# Shaping a minibinder for an arabinose-binding domain protein

The target is an alpha-L-arabinofuranosidase B arabinose-binding domain-containing protein from Actinomycetes, possibly just one domain of it. The site is built mostly from loops and presents several aromatic side chains.

Target sequence: MTRRPADGTPNFGIPVADGVTPYRLRSHNVADRYIRHWEFRGRIDANVTAPADSQFRIVTGLAGTGTVSLESTSNPGYYLRHKNYEIWVERNDGSTLYRNDASFFRPAGLADSTGVSFESFNFAGRYLRHDEQLLYVQVPSTATDRADATFHLE

The binder has 64 residues, forming an N-terminal loop and two helices.

Starting binder: MKVFKEMSDKELKAFFKVRLPAVIEAAKEVKKQQGLSDEEFKAFLAEQLELYEKKKNSILKAVQ

Predicted structure:
């Protein structure tokens, strides 16, 4: 029996991450901006002058198989995680809460199936998305929300 | 990295067994950090459990 992920999960047409190669995550609808951290806050920006700030390794999720975590290249051992609905880059403190907060499903992009979106492991139905420059997790309800939650690996 | 289509029935059951308490504990953390009333928390948790079940059913259907 061939098993397929539902809801456009990343098993369709998206390369399998090797856990070593750093990637940039370009916004679908603000195409000159990339996910990056600044003072540990997750955001999207153009012209990131310190390239490692916009580079993340996509690793097996800290919560386990079936998820991914996004490790900062400039801060090894720090991951994108949600905290109070916001996305921050913080050091893995080893707690179960942190590991779950830093874990995401990676379906096909909600606005473009050639891209990716990141659904929170423990905030069901909430996706990593930008709102203006800052990153949050939110339930998408509009086409704009879906575009805000869609990124392209480079 | 293992994807859902490579999981056995036992592995899928174990995965969702782990996810459910993680969803519940995250909702409790929201209650604490946002100062939700009991009624607000109950509504938030109900929404989270509904979305959890919807995702679980979608995955189980896709792997049939």

All structures and binding outcomes described here are computed predictions, not laboratory measurements. Each candidate makes swaps in the baseline, the best binder so far.

## 1. D9E

What does lengthening an acidic side chain in helix 1 with D9E do?

Prediction: Predicted binding is essentially unchanged, and the baseline stays. Neither Asp9 nor Glu9 steadily touches the target, and the charge is conserved.

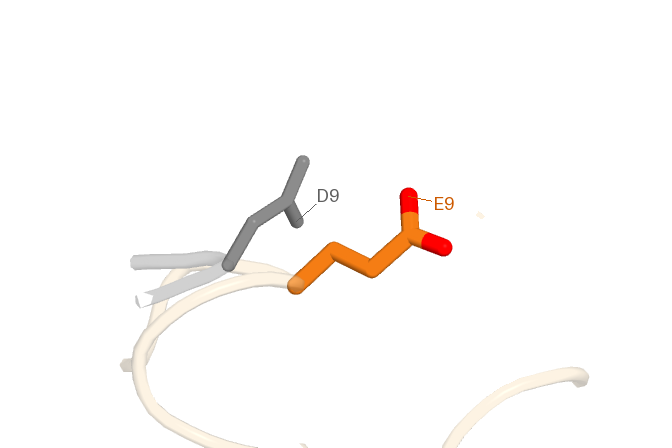
D9E, with the old side chain gray and the new orange; target residues, blue in close-ups, are too distant to appear. The close-ups each come from a single predicted structure, whose polar contacts are dashed; a bond that most other predictions lack is treated as absent in the text.

## 2. F15H+R19I

How does helix 1 respond to F15H+R19I?

Prediction: The candidate ranks worse. His15 hydrogen-bonds to the backbone of target Thr65 but loses Phe15's packing against target Thr67 and Phe121. Ile19 touches only target Phe121, giving up arginine's other contacts, including a salt bridge to target Glu119. The binder shifts. Poorer coverage of the aromatic patch may be responsible, though neither swap is isolated.

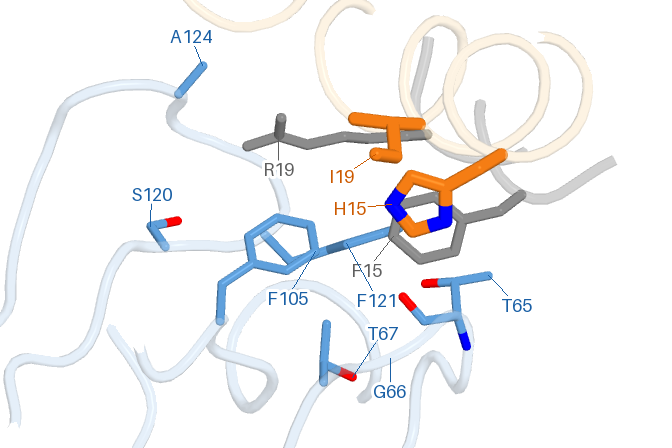
F15H+R19I beside target Thr65, Thr67, Phe105 and Phe121.

## 3. V3T

What follows when V3T adds a hydroxyl to the binder's loop?

Prediction: Predicted affinity increases, and V3T enters the baseline. Neither Val3 nor Thr3 has a steady target partner here, so the contacts do not explain the gain.

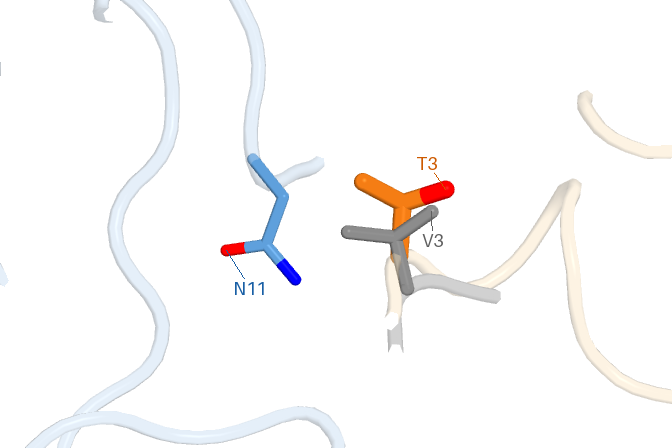
V3T near target Asn11.

## 4. R19M

What happens when R19M removes a charge from helix 1?

Prediction: It comes out behind in the prediction. Met19 still lies against target Phe105 but loses the packing on target Phe121, the salt bridge and the backbone hydrogen bonds. The binder moves, and its Phe4 and Met7 lose contacts, suggesting that this baseline relies on arginine to stay seated.

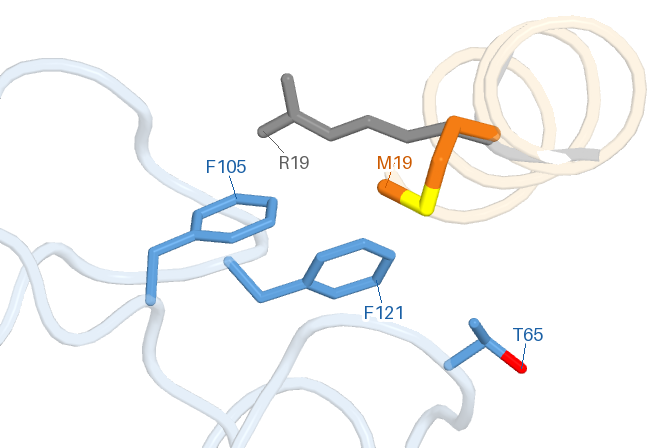
R19M with target Thr65, Phe105 and Phe121.

## 5. A27I

How does added bulk from A27I affect helix 1?

Prediction: The candidate ranks far worse. Ala27 has no steady target contact, and with Ile27 the binder cannot be placed reliably. The branched side chain might disturb the binder's own packing.

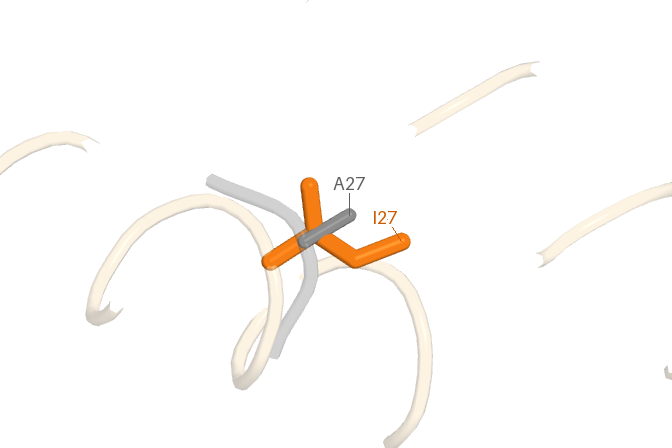
A27I, with no target residue near enough to draw.

## 6. M7F+E50K

What comes of M7F+E50K, an aromatic ring in the loop and a charge reversal in helix 2?

Prediction: The pair is predicted to stabilize the complex, and both swaps are kept. Phe7 rests on target Thr65, as Met7 does, and binder Lys2 regains contact there. Position 50 has no steady partner before or after. The rigid ring may settle the loop, but the credit cannot be divided.

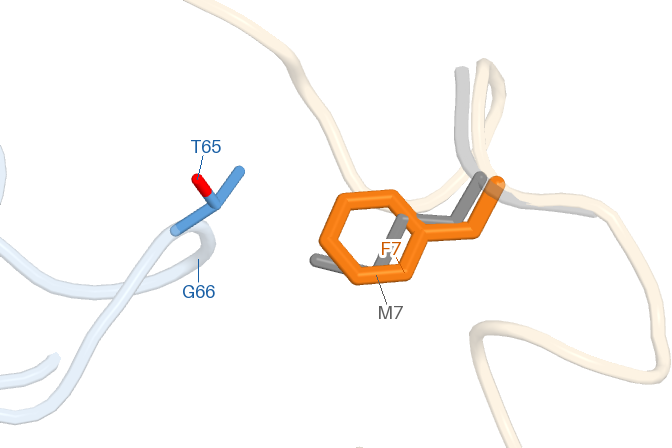
M7F beside target Thr65 and Gly66.

## 7. T3V+F7M

What if T3V+F7M restores the original loop while Lys50 stays?

Prediction: Predicted binding is reduced. Val3 lacks the contact that Thr3 makes with target Phe12 in this baseline, while Met7 still meets target Thr65. At least one of the earlier loop swaps therefore seems to matter.

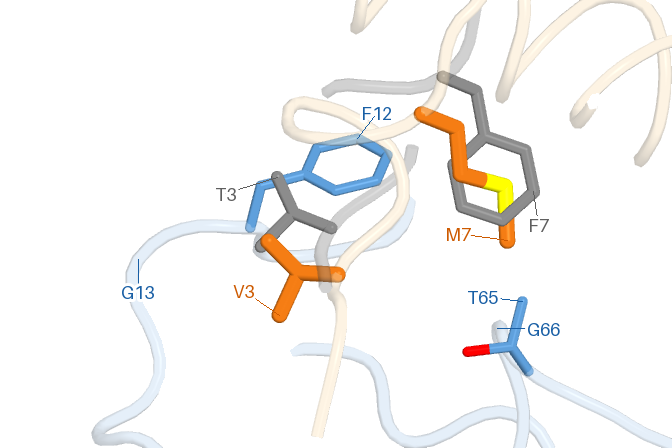
T3V+F7M with target Phe12, Gly13, Thr65 and Gly66.

## 8. R19M

How does R19M in helix 1 fare on the present baseline?

Prediction: It comes out ahead in the prediction and is carried forward. Met19 gives up arginine's salt bridge and hydrogen bonds but now covers both target Phe105 and Phe121, and the binder stays put. Binder Met1, Ala22 and Ile59 gain contacts with target Ala17, Asn100 and Phe105 respectively, while binder Gln48 loses its hold.

Only M7F+E50K separates this from candidate 4. That pair may steady the binder enough for flexible, nonpolar methionine to fit against both rings.

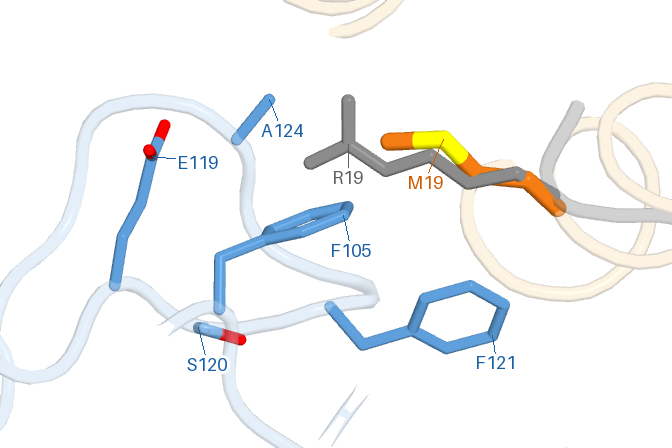
R19M with target Phe105, Glu119 and Phe121.

## 9. F44L+Q48M

What is the effect of placing aliphatic side chains in helix 2 through F44L+Q48M?

Prediction: Predicted binding is greatly reduced. Phe44 only grazes target Tyr85 and Phe123, and Gln48 grazes the latter. The candidate has no dependable bound arrangement, so contacts cannot account for the drop.

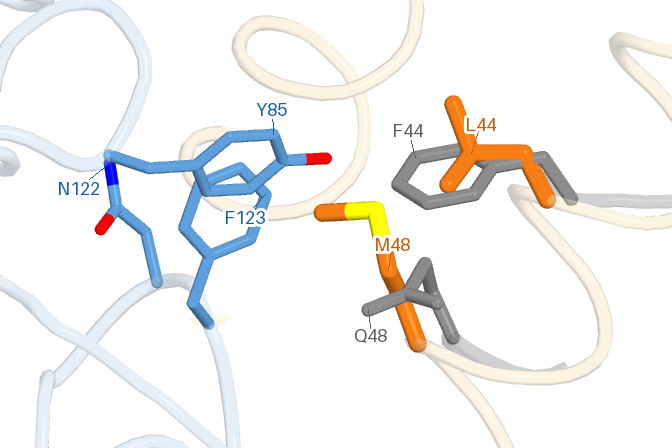
F44L+Q48M overlaid on the baseline pose, near target Tyr85, Asn122 and Phe123.

## 10. E29I+I59A

Where does E29I+I59A, with a swap in each helix, rank?

Prediction: It ranks worse. Ile29 keeps Glu29's contact with target Leu97, but Ala59 no longer reaches target Phe105. The binder shifts, and its Met1 leaves target Ala17 and Val68. Lost hydrophobic packing at position 59 is a plausible, unisolated cause.

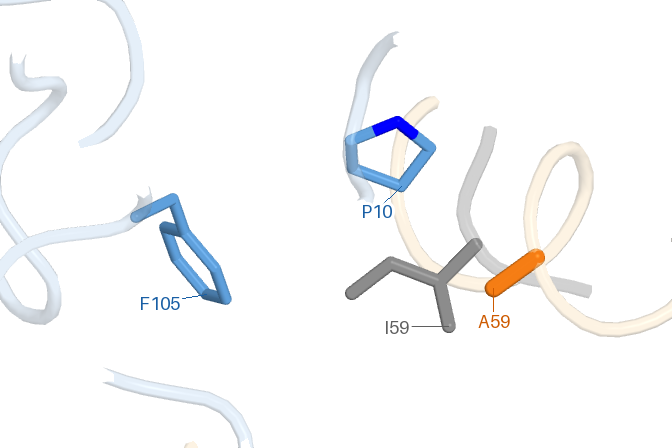
I59A near target Pro10 and Phe105.

## 11. F4M+I59T

What results from changing the loop and helix 2 with F4M+I59T?

Prediction: Predicted affinity decreases sharply. Phe4 nestles against target Pro10, Gly66 and Phe105, whereas Met4 meets target Gly13 in a displaced pose. Thr59 trades target Phe105 for Pro10. Both positions leave the same aromatic ring, which probably loosens the interface.

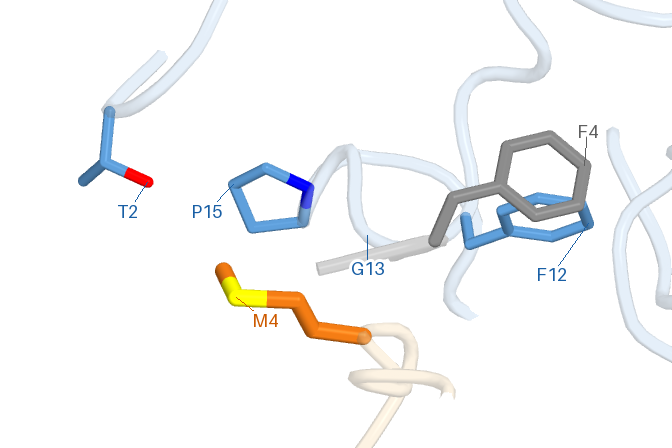
F4M with target Phe12, Gly13 and Pro15.

## 12. A22Q

What does a longer, polar side chain from A22Q do in helix 1?

Prediction: It is predicted to destabilize the complex severely. Ala22 fits against target Asn100 and Phe121, while Gln22 merely brushes target Ala63, Thr65 and Phe121 as the binder moves. There is probably too little room for glutamine.

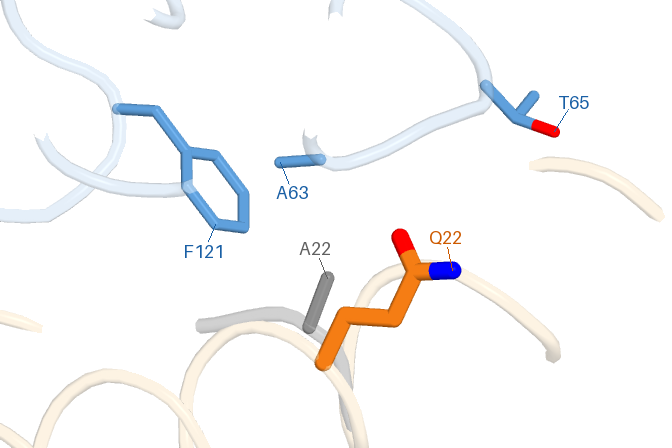
A22Q with target Ala63, Thr65 and Phe121.

## 13. A26V+S58G

How does A26V+S58G, enlarging a helix 1 residue and shrinking one in helix 2, compare?

Prediction: It comes out far behind in the prediction. Val26 retains alanine's contacts with target Asn122 and Phe123, and position 58 has no steady partner either way. Binder Ile59, however, leaves target Phe105. Valine may crowd the interface, or glycine may loosen helix 2.

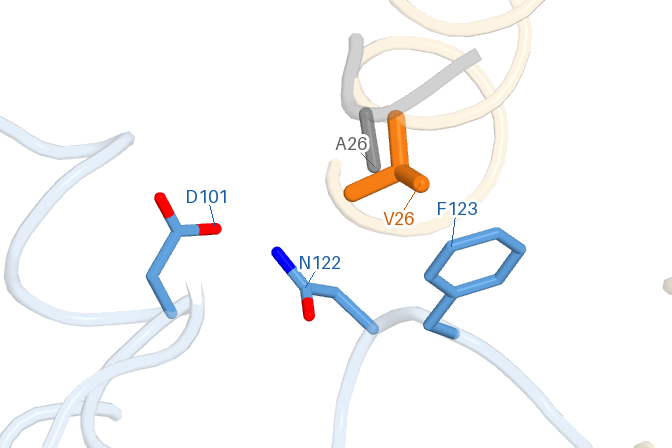
A26V beside target Asp101, Asn122 and Phe123.

## 14. V23L+K55H

What happens when V23L+K55H alters both helices?

Prediction: The candidate ranks far worse. Leu23 loses valine's contact with target Asn122. His55 still touches target Phe105 but, being shorter and mostly neutral, lacks lysine's salt bridge to target Glu119. Either loss could explain the result and the binder's altered position.

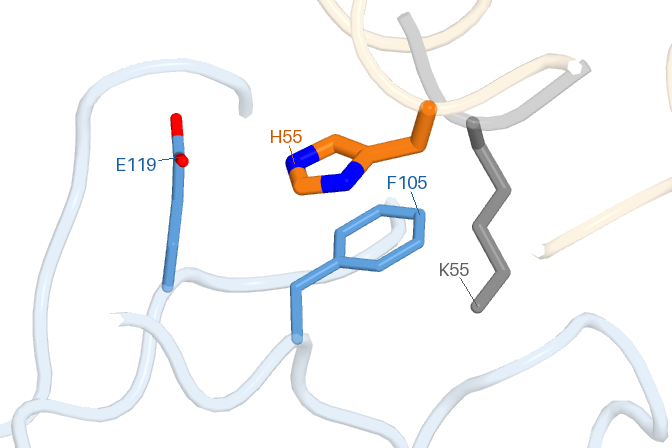
K55H with target Phe105 and Glu119.

## 15. Y52W

What does the larger ring of Y52W do in helix 2?

Prediction: Predicted affinity decreases. Both rings only skim target Ala124, but binder Ile59 loses contact with target Phe105, so the cost may be indirect.

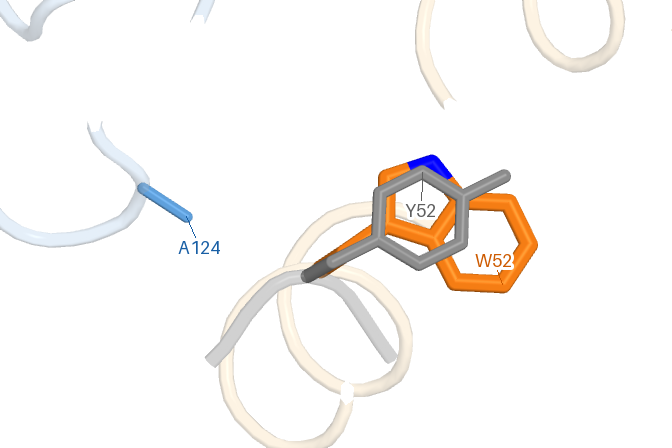
Y52W near target Ala124.

## 16. L51W

How does tryptophan fare one position earlier, with L51W?

Prediction: Predicted binding is much reduced. Leu51 sits against target Ala124, and Trp51 also reaches target Gly125. Yet the binder shifts, and its loop loses contacts with target Thr65, Gly66 and Val68. The bulky ring may gain local contact by levering the loop away.

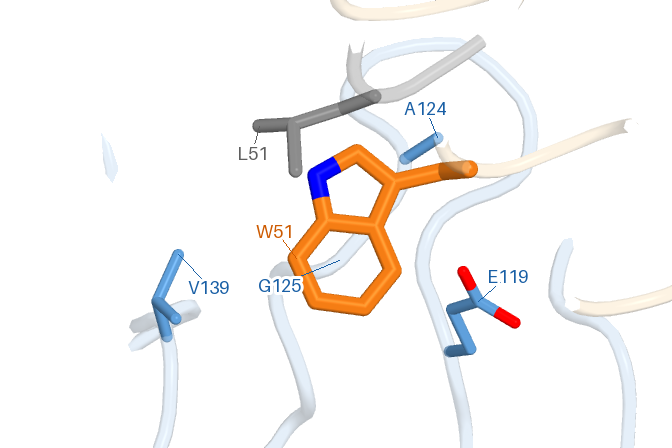
L51W with target Glu119, Ala124, Gly125 and Val139.

## The resulting design

The best design is candidate 8, carrying V3T+M7F+R19M+E50K. It ranks far better than the start, and its interface is predicted with confidence.

Final binder: MKTFKEFSDKELKAFFKVMLPAVIEAAKEVKKQQGLSDEEFKAFLAEQLKLYEKKKNSILKAVQ

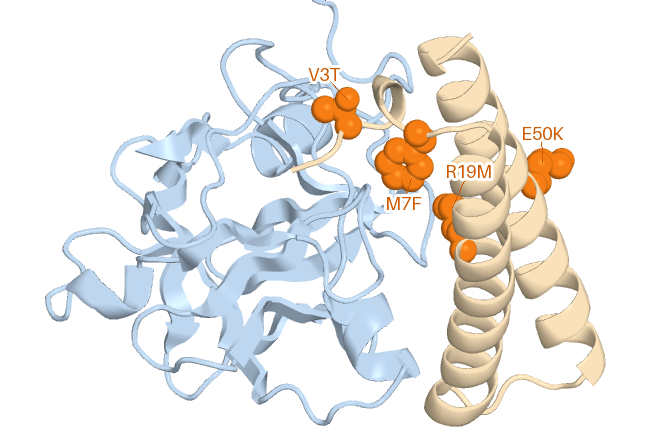
The final complex, with the target pale blue, the binder pale orange and the side chains of V3T+M7F+R19M+E50K as orange spheres.

## What this target wants

The predictions favor nonpolar coverage of target Phe105 and Phe121, supplied by binder Phe4, Phe15, Met19 and Ile59. Methionine beats arginine at position 19 only with M7F+E50K present. In the binder's loop, threonine is favored at position 3, Phe7 lies against target Thr65 and Gly66, and Met1 reaches target Ala17, Thr60 and Val68.

Along helix 1, the favored design keeps compact side chains at Ala22, Val23, Ala26 and Val30, facing target Asn100 and Phe121 through Phe123. Helix 2 offers medium-sized Leu51 to target Ala124 and positively charged Lys55 to target Glu119. Support for Phe4, Phe15, Val23, Ala26, Lys55 and Ile59 comes from paired swaps, and Val30 is untested.

The predictions argue against added bulk at binder positions 22, 27, 51 and 52, and against uncovering target Phe105. They also favor keeping binder Phe44 and Gln48, since slight contact with the target does not make a residue safe to replace.